Scientist: The target is acyl carrier protein: MSRTFTLDDLKRILLEGSGAPDGADLDGDILDTEFTDIGYDSLALLETTSRVEREYGIELDESLVGDASTPRALLDAVSAHLQAQPA

The starting antibody Fv, numbered sequentially along each chain, is: VH: QVQLQESGPGLVKPSQTLSLTCSFSGFSLSTTGLVVGWIRQPSGKGLEWLAHIYSGGATYYNPSLKSRLTISKDTSKNQVSLKITSVTAADTAVYFCARGRGMIIVIDSWGQGTLVTVSS VL: DIQMTQSTSSLSASVGDRVTITCRASQSVYRFLNWYQQKPGKAVKLLIYWASKLQSGVPSRFSGSGSGTDYTLTISSLQQEDFATYFCQQAVHNRLTFGQGTKLEIK

Predicted starting complex, target first:
């Protein structure tokens, strides 16, 4: 069974690690909004990716983390990594 | 080919506002994940980051200078501007415009720099 | 803010030497550490990004390593054109800080 990483998973992990930024609407259309415009900084992104690594038992390359400017980019990078792993 | 060109006054008197413009080509700040910023270097000294602005409009400032700095962009003109208020001799430096990418910024292109001298 | 320290301000070496330049962060930068080269009269050039990734067009004699707070830039066989000042930089928390620079002088 394929493991999946969804926007709801990402929202949960963001909230658990960094909380909601002031004035942010995580239930809005955030998928293509830059993390910095949502109100998350690089430390929040690092915390989020660390939690994803622990939860899914994977290691993410710096390129997957450093280049992910939007939730969509992060979701796509993590999902591609999960699809490439043997079952 | 990515190019960045700084434009500034050369000489500014103390207490005035320093205005700098970066004109760039080979990319657009409409592209997600790009950032343009300003770094300065006083003569014989190290590099000091001043500010940057993301394609989405988010701005970040060096906390030690924040009250004096304003960064803005004009995406249609491929320009980013920096203002520094109430300048003193300590603001004399070469000012660089630079392009970065990513949430954890990598500066992959720098301008040649423009010297600004603050003197009466 | 995260302070970046390059403890050696100046270093002399001969063409062909292996040269190592160090950079220490006041707290972990999670391998998100970049290296730049500055030559008089020339634009600053990115060499290494995110600790060990070689920027396109940079000669393979340049390499980077490190983790946590301690990072190094290595030039495996120094060339005449490598006379320059080298800076490390981090961008964790969207606030950039640079090391003071290490000037590499060719004997």
């Amino acid at each position: 069974m394929s493991r999946t990483f969804t926007l709801d998973d990402l929202k949960r992990i963001l909230l658990e690690g960094s909380g909601a930024p002031d004035g942010a609407d995580l239930d809005g259309d955030i998928l293509d909004t830059e993390f910095t415009d949502i109100g998350y900084d690089s430390l929040a992104l690092l915390e989020t990716t660390s939690r994803v690594e622990r939860e899914y038992g994977i290691e993410l390359d710096e390129s997957l983390v450093g280049d992910a400017s939007t939730p969509r980019a992060l979701l796509d990078a993590v999902s591609a990594h999960l699809q490439a792993q043997p079952a | 080919q990515v190019q960045l060109q700084e434009s500034g006054p050369g000489l500014v008197k103390p207490s005035q506002t320093l205005s700098l413009t970066c004109s760039f080509s080979g990319f657009s700040l409409s592209t997600t994940g790009l950032v343009v910023g300003w770094i300065r270097q006083p003569s014989g000294k190290g590099l000091e980051w001043l500010a940057h602005i993301y394609s989405g409009g988010a701005t970040y400032y060096n906390p030690s200078l924040k009250s004096r700095l304003t960064i803005s962009k004009d995406t249609s003109k491929n320009q980013v501007s920096l203002k520094i208020t109430s300048v003193t001799a300590a603001d004399t430096a070469v000012y660089f415009c630079a392009r970065g990418r990513g949430m954890i910024i990598v500066i992959d292109s720098w301008g040649q720099g423009t010297l600004v001298t603050v003197s009466s | 803010d995260i302070q970046m320290t390059q403890s050696t301000s100046s270093l002399s070496a001969s063409v062909g030497d292996r040269v190592t330049i160090t950079c220490r962060a006041s707290q972990s930068v999670y391998r998100f550490l970049n290296w730049y080269q500055q030559k008089p009269g020339k634009a600053v050039k990115l060499l290494i990004y995110w600790a060990s990734k070689l920027q396109s067009g940079v000669p393979s004699r340049f390499s980077g390593s490190g983790s946590g707070t301690d990072y190094t830039l290595t030039i495996s066989s120094l060339q005449q054109e490598d006379f320059a000042t080298y800076f490390c930089q981090q961008a964790v928390h969207n606030r950039l800080t640079f090391g003071q620079g290490t000037k590499l002088e060719i004997k």

Colleague: All structures and binding outcomes here are predictions, with no measurements behind them.

Scientist: The first trial pairs T to S at heavy position 32 with K to R at light position 53. How does it compare with our reference, the starting design?

Colleague: It underperforms in silico. In the reference, heavy T32 rests against target E34, and light K53 forms a salt bridge with target D61. Both swaps are conservative, but the variant cannot be placed reliably on the target, and neither can be blamed alone.

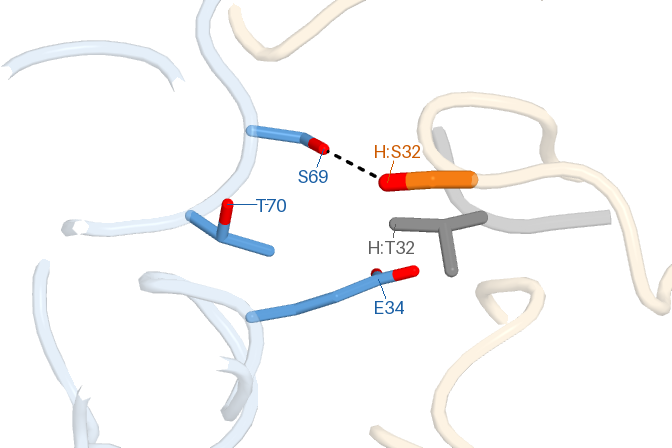
T to S at heavy position 32, with the old side chain gray, the new one orange, and target E34, S69 and T70 blue. Throughout, dashed lines are the polar contacts of just the one model drawn; the text counts only contacts that most of the models share.

Scientist: What about W to N at light position 50?

Colleague: Predicted affinity holds about level, so the reference stays. The tryptophan lies across target E62, S63, G66 and D67, whereas asparagine hydrogen-bonds to S63. On such a polar patch, that bond may make up for the lost ring.

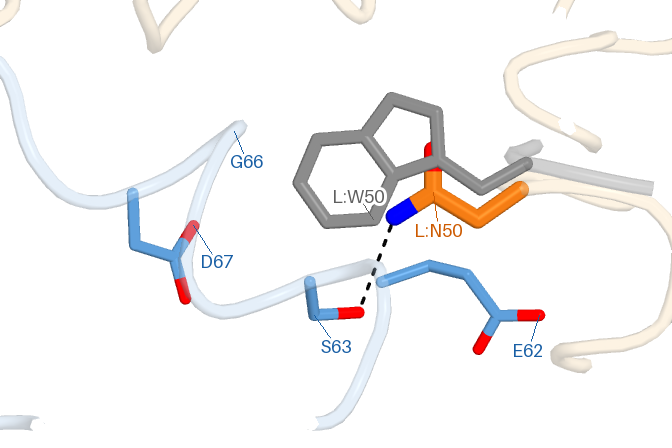
W to N at light position 50, beside target E62, S63, G66 and D67.

Scientist: And N to D at light position 94?

Colleague: The modelled interface is about as good as before, and the swap is set aside. Both residues hydrogen-bond to target S42 through their backbone, which may explain why the added charge matters little.

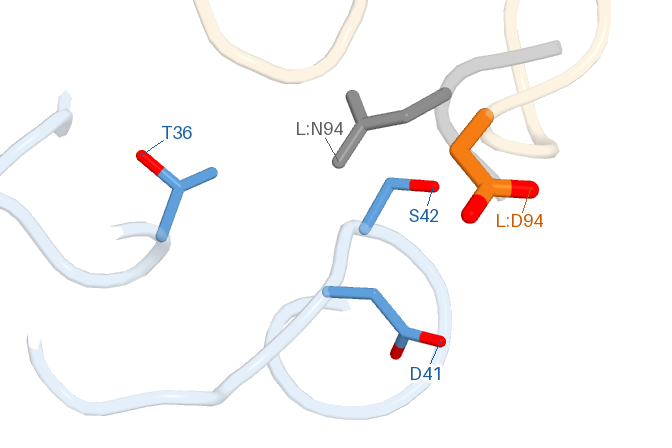
N to D at light position 94, near target T36, D41 and S42.

Scientist: How does Y to L at light position 30 fare together with W to L at light position 50?

Colleague: That variant is a poorer predicted binder. Light Y30 normally leans on target L46, while light W50 covers target E62, S63, G66 and D67. Leucine offers neither a broad ring nor a side-chain hydrogen bond, which could matter, but there is no dependable structure, and the swaps' effects cannot be separated.

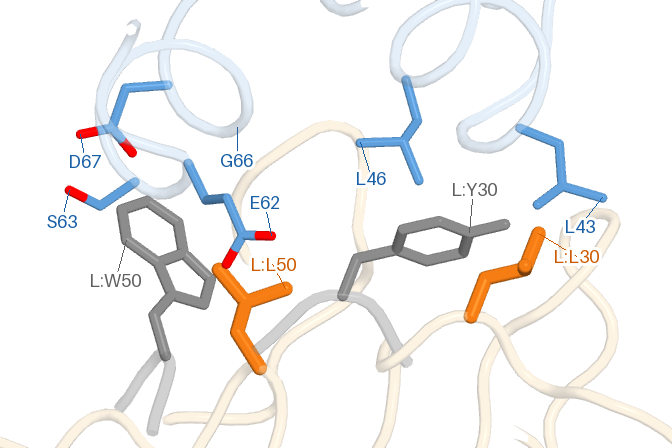
Y to L at light position 30 and W to L at light position 50, with target L43, L46, E62, S63, G66 and D67.

Scientist: What does I to W at heavy position 104 do?

Colleague: Predicted affinity rises, and this becomes the reference. Isoleucine, in the third heavy-chain binding loop, reaches only target L46. Tryptophan spreads over target L45, L46, V65 and G66 and hydrogen-bonds to the backbone of S42. The backbone of light V92 also gains a bond to target S42. The large ring seems to fill this mostly hydrophobic patch well enough to offset light F32 losing target L46 and V65, and light W50 losing target S63.

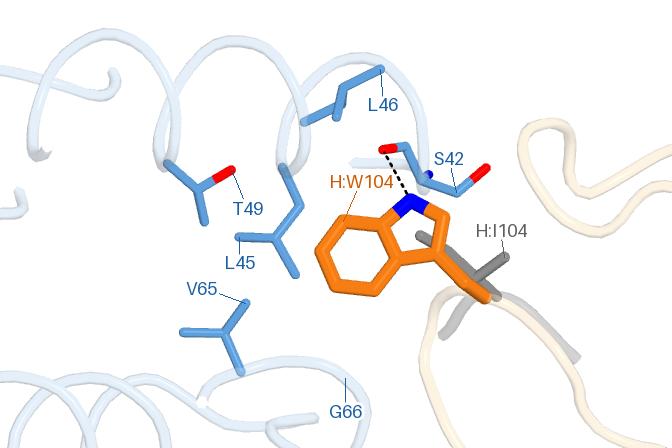
I to W at heavy position 104, among target S42, L45, L46, T49, V65 and G66.

Scientist: Suppose we add A to D at heavy position 58 and W to M at light position 50?

Colleague: The modelled interface deteriorates sharply, so neither is kept. Heavy A58 sits against target T36, and light W50 against target E62, G66 and D67. The variant's placement is uncertain. Aspartate may be unwelcome near the acidic target residues around T36, but the lost ring could also contribute.

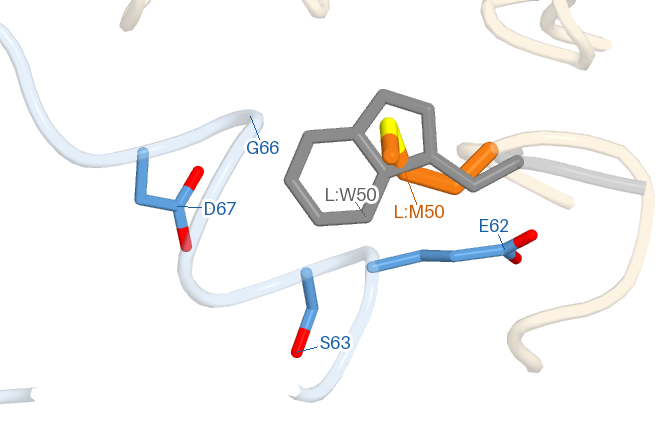
W to M at light position 50, beside target E62, S63, G66 and D67.

Scientist: What happens with Y to V at heavy position 60?

Colleague: It performs about the same in silico, and tyrosine stays. Valine gives up the ring's contact with target T36. Elsewhere, the backbones of heavy A58 and M103 gain hydrogen bonds to target D37 and G66, respectively, while heavy W104 trades contact with target L45 and G66 for S42. The gains and losses may roughly cancel.

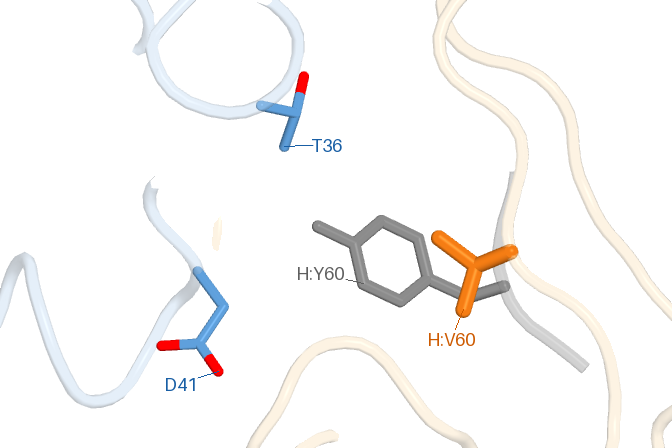
Y to V at heavy position 60, near target T36 and D41.

Scientist: And M to L at heavy position 103?

Colleague: This is expected to be a weaker binder. Methionine nestles among target F35, T36, D41 and L45. Leucine keeps most of that and adds S42, but loses F35, while light V92 and N94 each lose hydrogen bonding to target S42. The flexible, unbranched methionine probably reaches where branched leucine cannot.

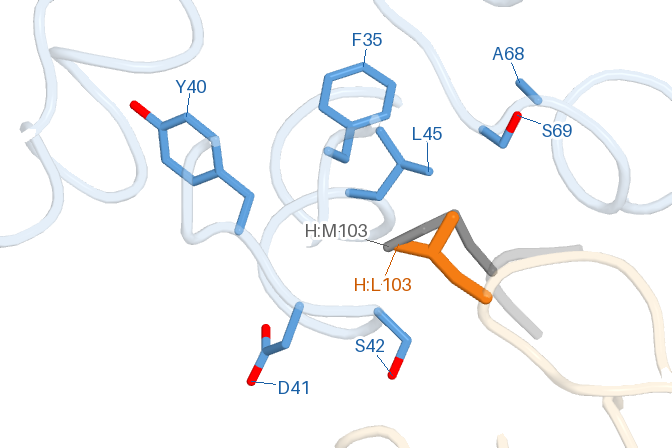
M to L at heavy position 103, with target residues including F35, D41, S42 and L45.

Scientist: How about G to N at heavy position 56?

Colleague: Predicted affinity falls steeply. This glycine, in the second heavy-chain binding loop, hydrogen-bonds through its backbone to target E34. The variant has no trustworthy bound arrangement to inspect, but a side chain might crowd the site or disfavor a backbone shape that glycine adopts easily.

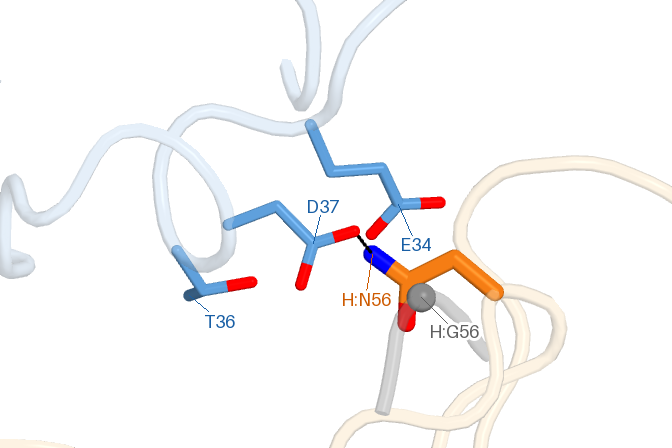
G to N at heavy position 56, near target E34, T36 and D37.

Scientist: And G to Y at heavy position 56?

Colleague: It also underperforms badly in silico. Again the model cannot settle how the chains meet, so the fate of the bond to target E34 is unknown. With both a small polar residue and a large aromatic one faring poorly, this position appears to need glycine.

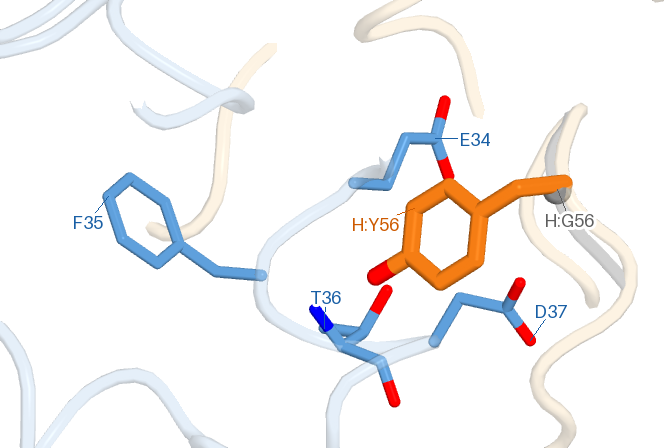
G to Y at heavy position 56, laid onto the reference's pose, with target E34, F35, T36 and D37.

Scientist: What comes of K to Q at light position 53?

Colleague: Expected binding hardly changes, and lysine stays. In this reference it only grazes target S63, and glutamine only brushes target E62. The starting salt bridge to target D61 is already absent, so removing the charge probably costs little.

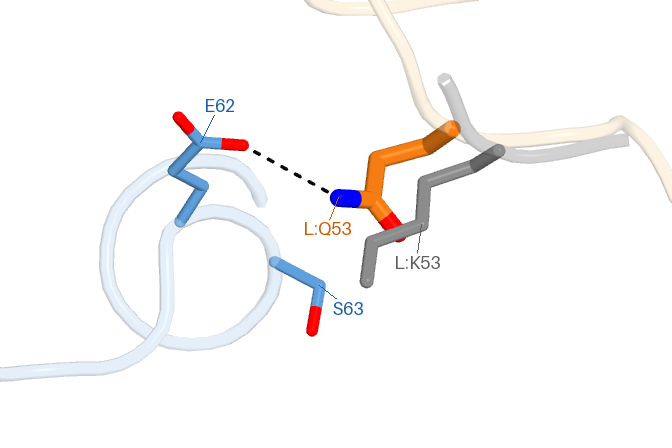
K to Q at light position 53, beside target E62 and S63.

Scientist: What about a trial of N to Q at light position 94?

Colleague: The modelled interface improves, making this the reference. Asparagine now hydrogen-bonds to target S42 through both backbone and side chain. Glutamine keeps those bonds, adds one to the backbone of S42, and fits against target D41 and S42. Its extra methylene plausibly supplies reach that asparagine and aspartate lack.

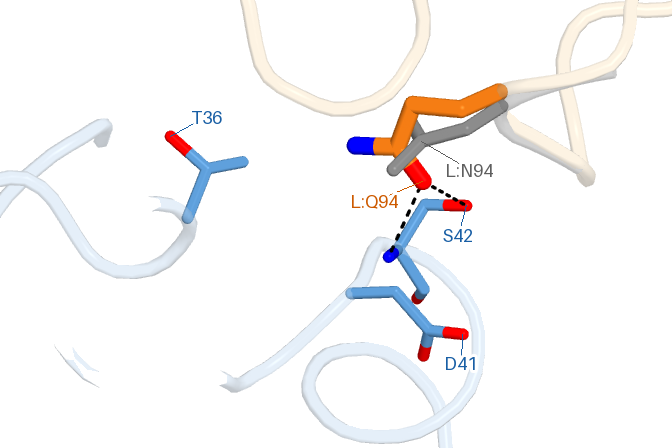
N to Q at light position 94, near target T36, D41 and S42.

Scientist: With that in place, what does W to I at heavy position 104 do?

Colleague: It gives a far poorer predicted binder. Isoleucine touches target S42 and G66 but loses L45, L46, V65 and the bond to the S42 backbone. Light Q94 also loses its contact with target D41 and its own bond to that backbone. This suggests the ring both covers the hydrophobic patch and supports neighboring contacts. Tryptophan stays.

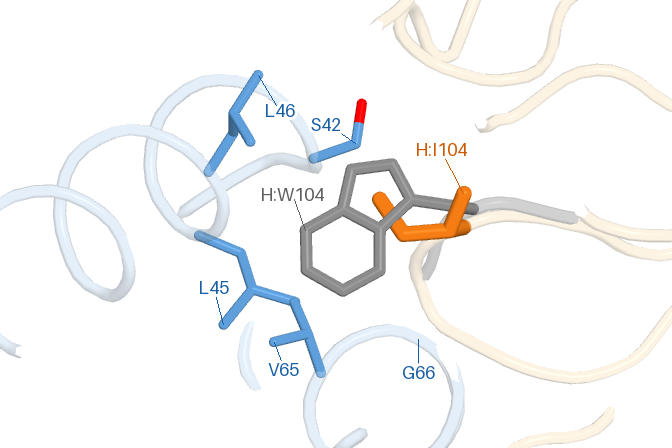
W to I at heavy position 104, among target S42, L45, L46, V65 and G66.

Scientist: How does Y to P at heavy position 60 fare with R to N at heavy position 101?

Colleague: The variant is expected to be a much weaker binder, so the reference stands. Heavy Y60 contacts target T36, and heavy R101 forms a salt bridge with target D67. Asparagine cannot supply that charge, and proline may distort the backbone. With no reliable structure and both changed at once, either or both could be responsible.

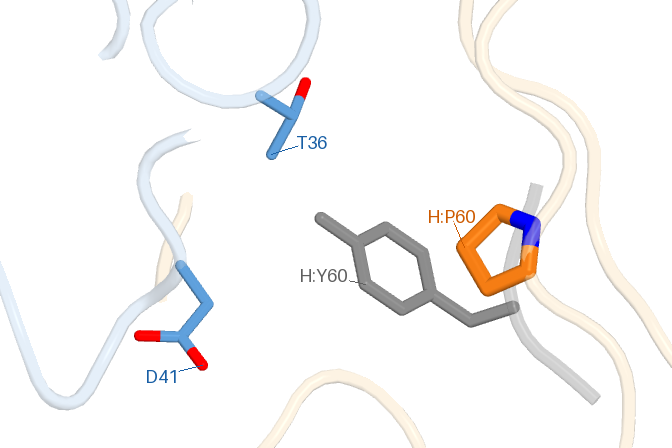
Y to P at heavy position 60, near target T36 and D41.

Scientist: And W to F at heavy position 104 with Y to H at light position 30?

Colleague: The pair outperforms the reference in silico and is carried forward. Phenylalanine still lies against target S42, L45 and L46, though it gives up V65, G66 and the bond to the S42 backbone. Histidine meets target L46 as tyrosine does, and heavy G33 loses its backbone bond to target E34. These contacts do not explain the gain, and neither swap can take the credit alone.

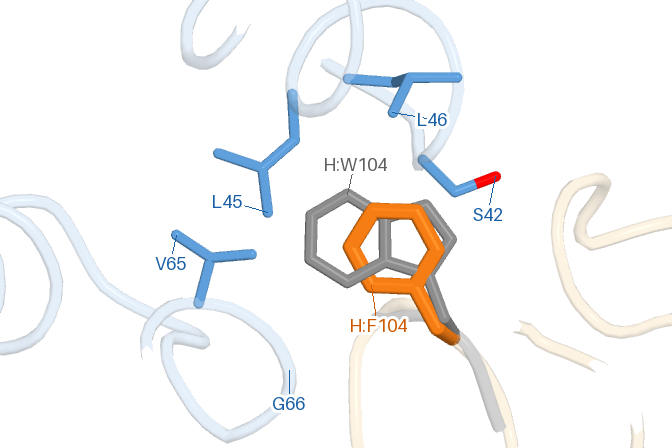
W to F at heavy position 104, among target S42, L45, L46, V65 and G66.

Scientist: Which design is best overall?

Colleague: That one, a far better predicted binder than the start, with a confidently modelled interface. It carries I to F at heavy position 104, Y to H at light position 30 and N to Q at light position 94. Its sequence is: VH: QVQLQESGPGLVKPSQTLSLTCSFSGFSLSTTGLVVGWIRQPSGKGLEWLAHIYSGGATYYNPSLKSRLTISKDTSKNQVSLKITSVTAADTAVYFCARGRGMFIVIDSWGQGTLVTVSS VL: DIQMTQSTSSLSASVGDRVTITCRASQSVHRFLNWYQQKPGKAVKLLIYWASKLQSGVPSRFSGSGSGTDYTLTISSLQQEDFATYFCQQAVHQRLTFGQGTKLEIK

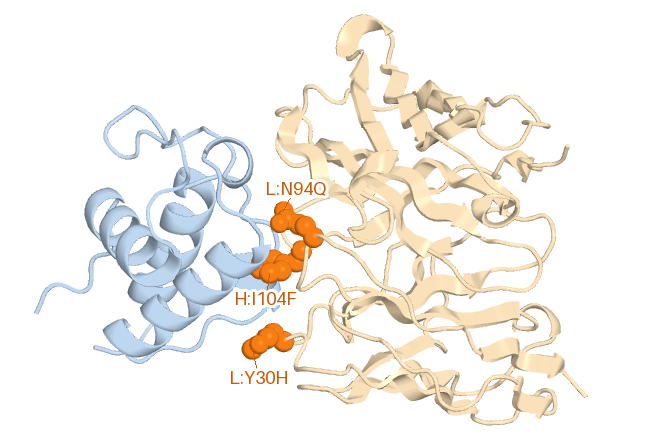
The whole final complex, with the target pale blue, the binder pale orange, and side chains that differ from the start as orange spheres.

Scientist: So what does this target want from a binder?

Colleague: The predictions favor an aromatic ring at heavy position 104 against the target's helical L45 and L46, methionine at heavy 103 reaching target F35, and glutamine at light 94 hydrogen-bonding to target S42. They also favor glycine at heavy 56, with its backbone bonded to target E34. Histidine at light 30 is supported only in company with heavy F104. Heavy R101 and light R31 pair with target D67 and E62, so positive charge looks suitable there, though no swap isolates either.

There is some latitude for asparagine at light 50, glutamine at light 53 and valine at heavy 60, each roughly neutral alone. The predictions argue against adding a side chain at heavy 56, or using branched aliphatic residues at heavy 103 and 104. Aspartate at heavy 58, proline at heavy 60, asparagine at heavy 101, and leucine or methionine at light 50 also warrant caution, although that evidence comes only from paired swaps.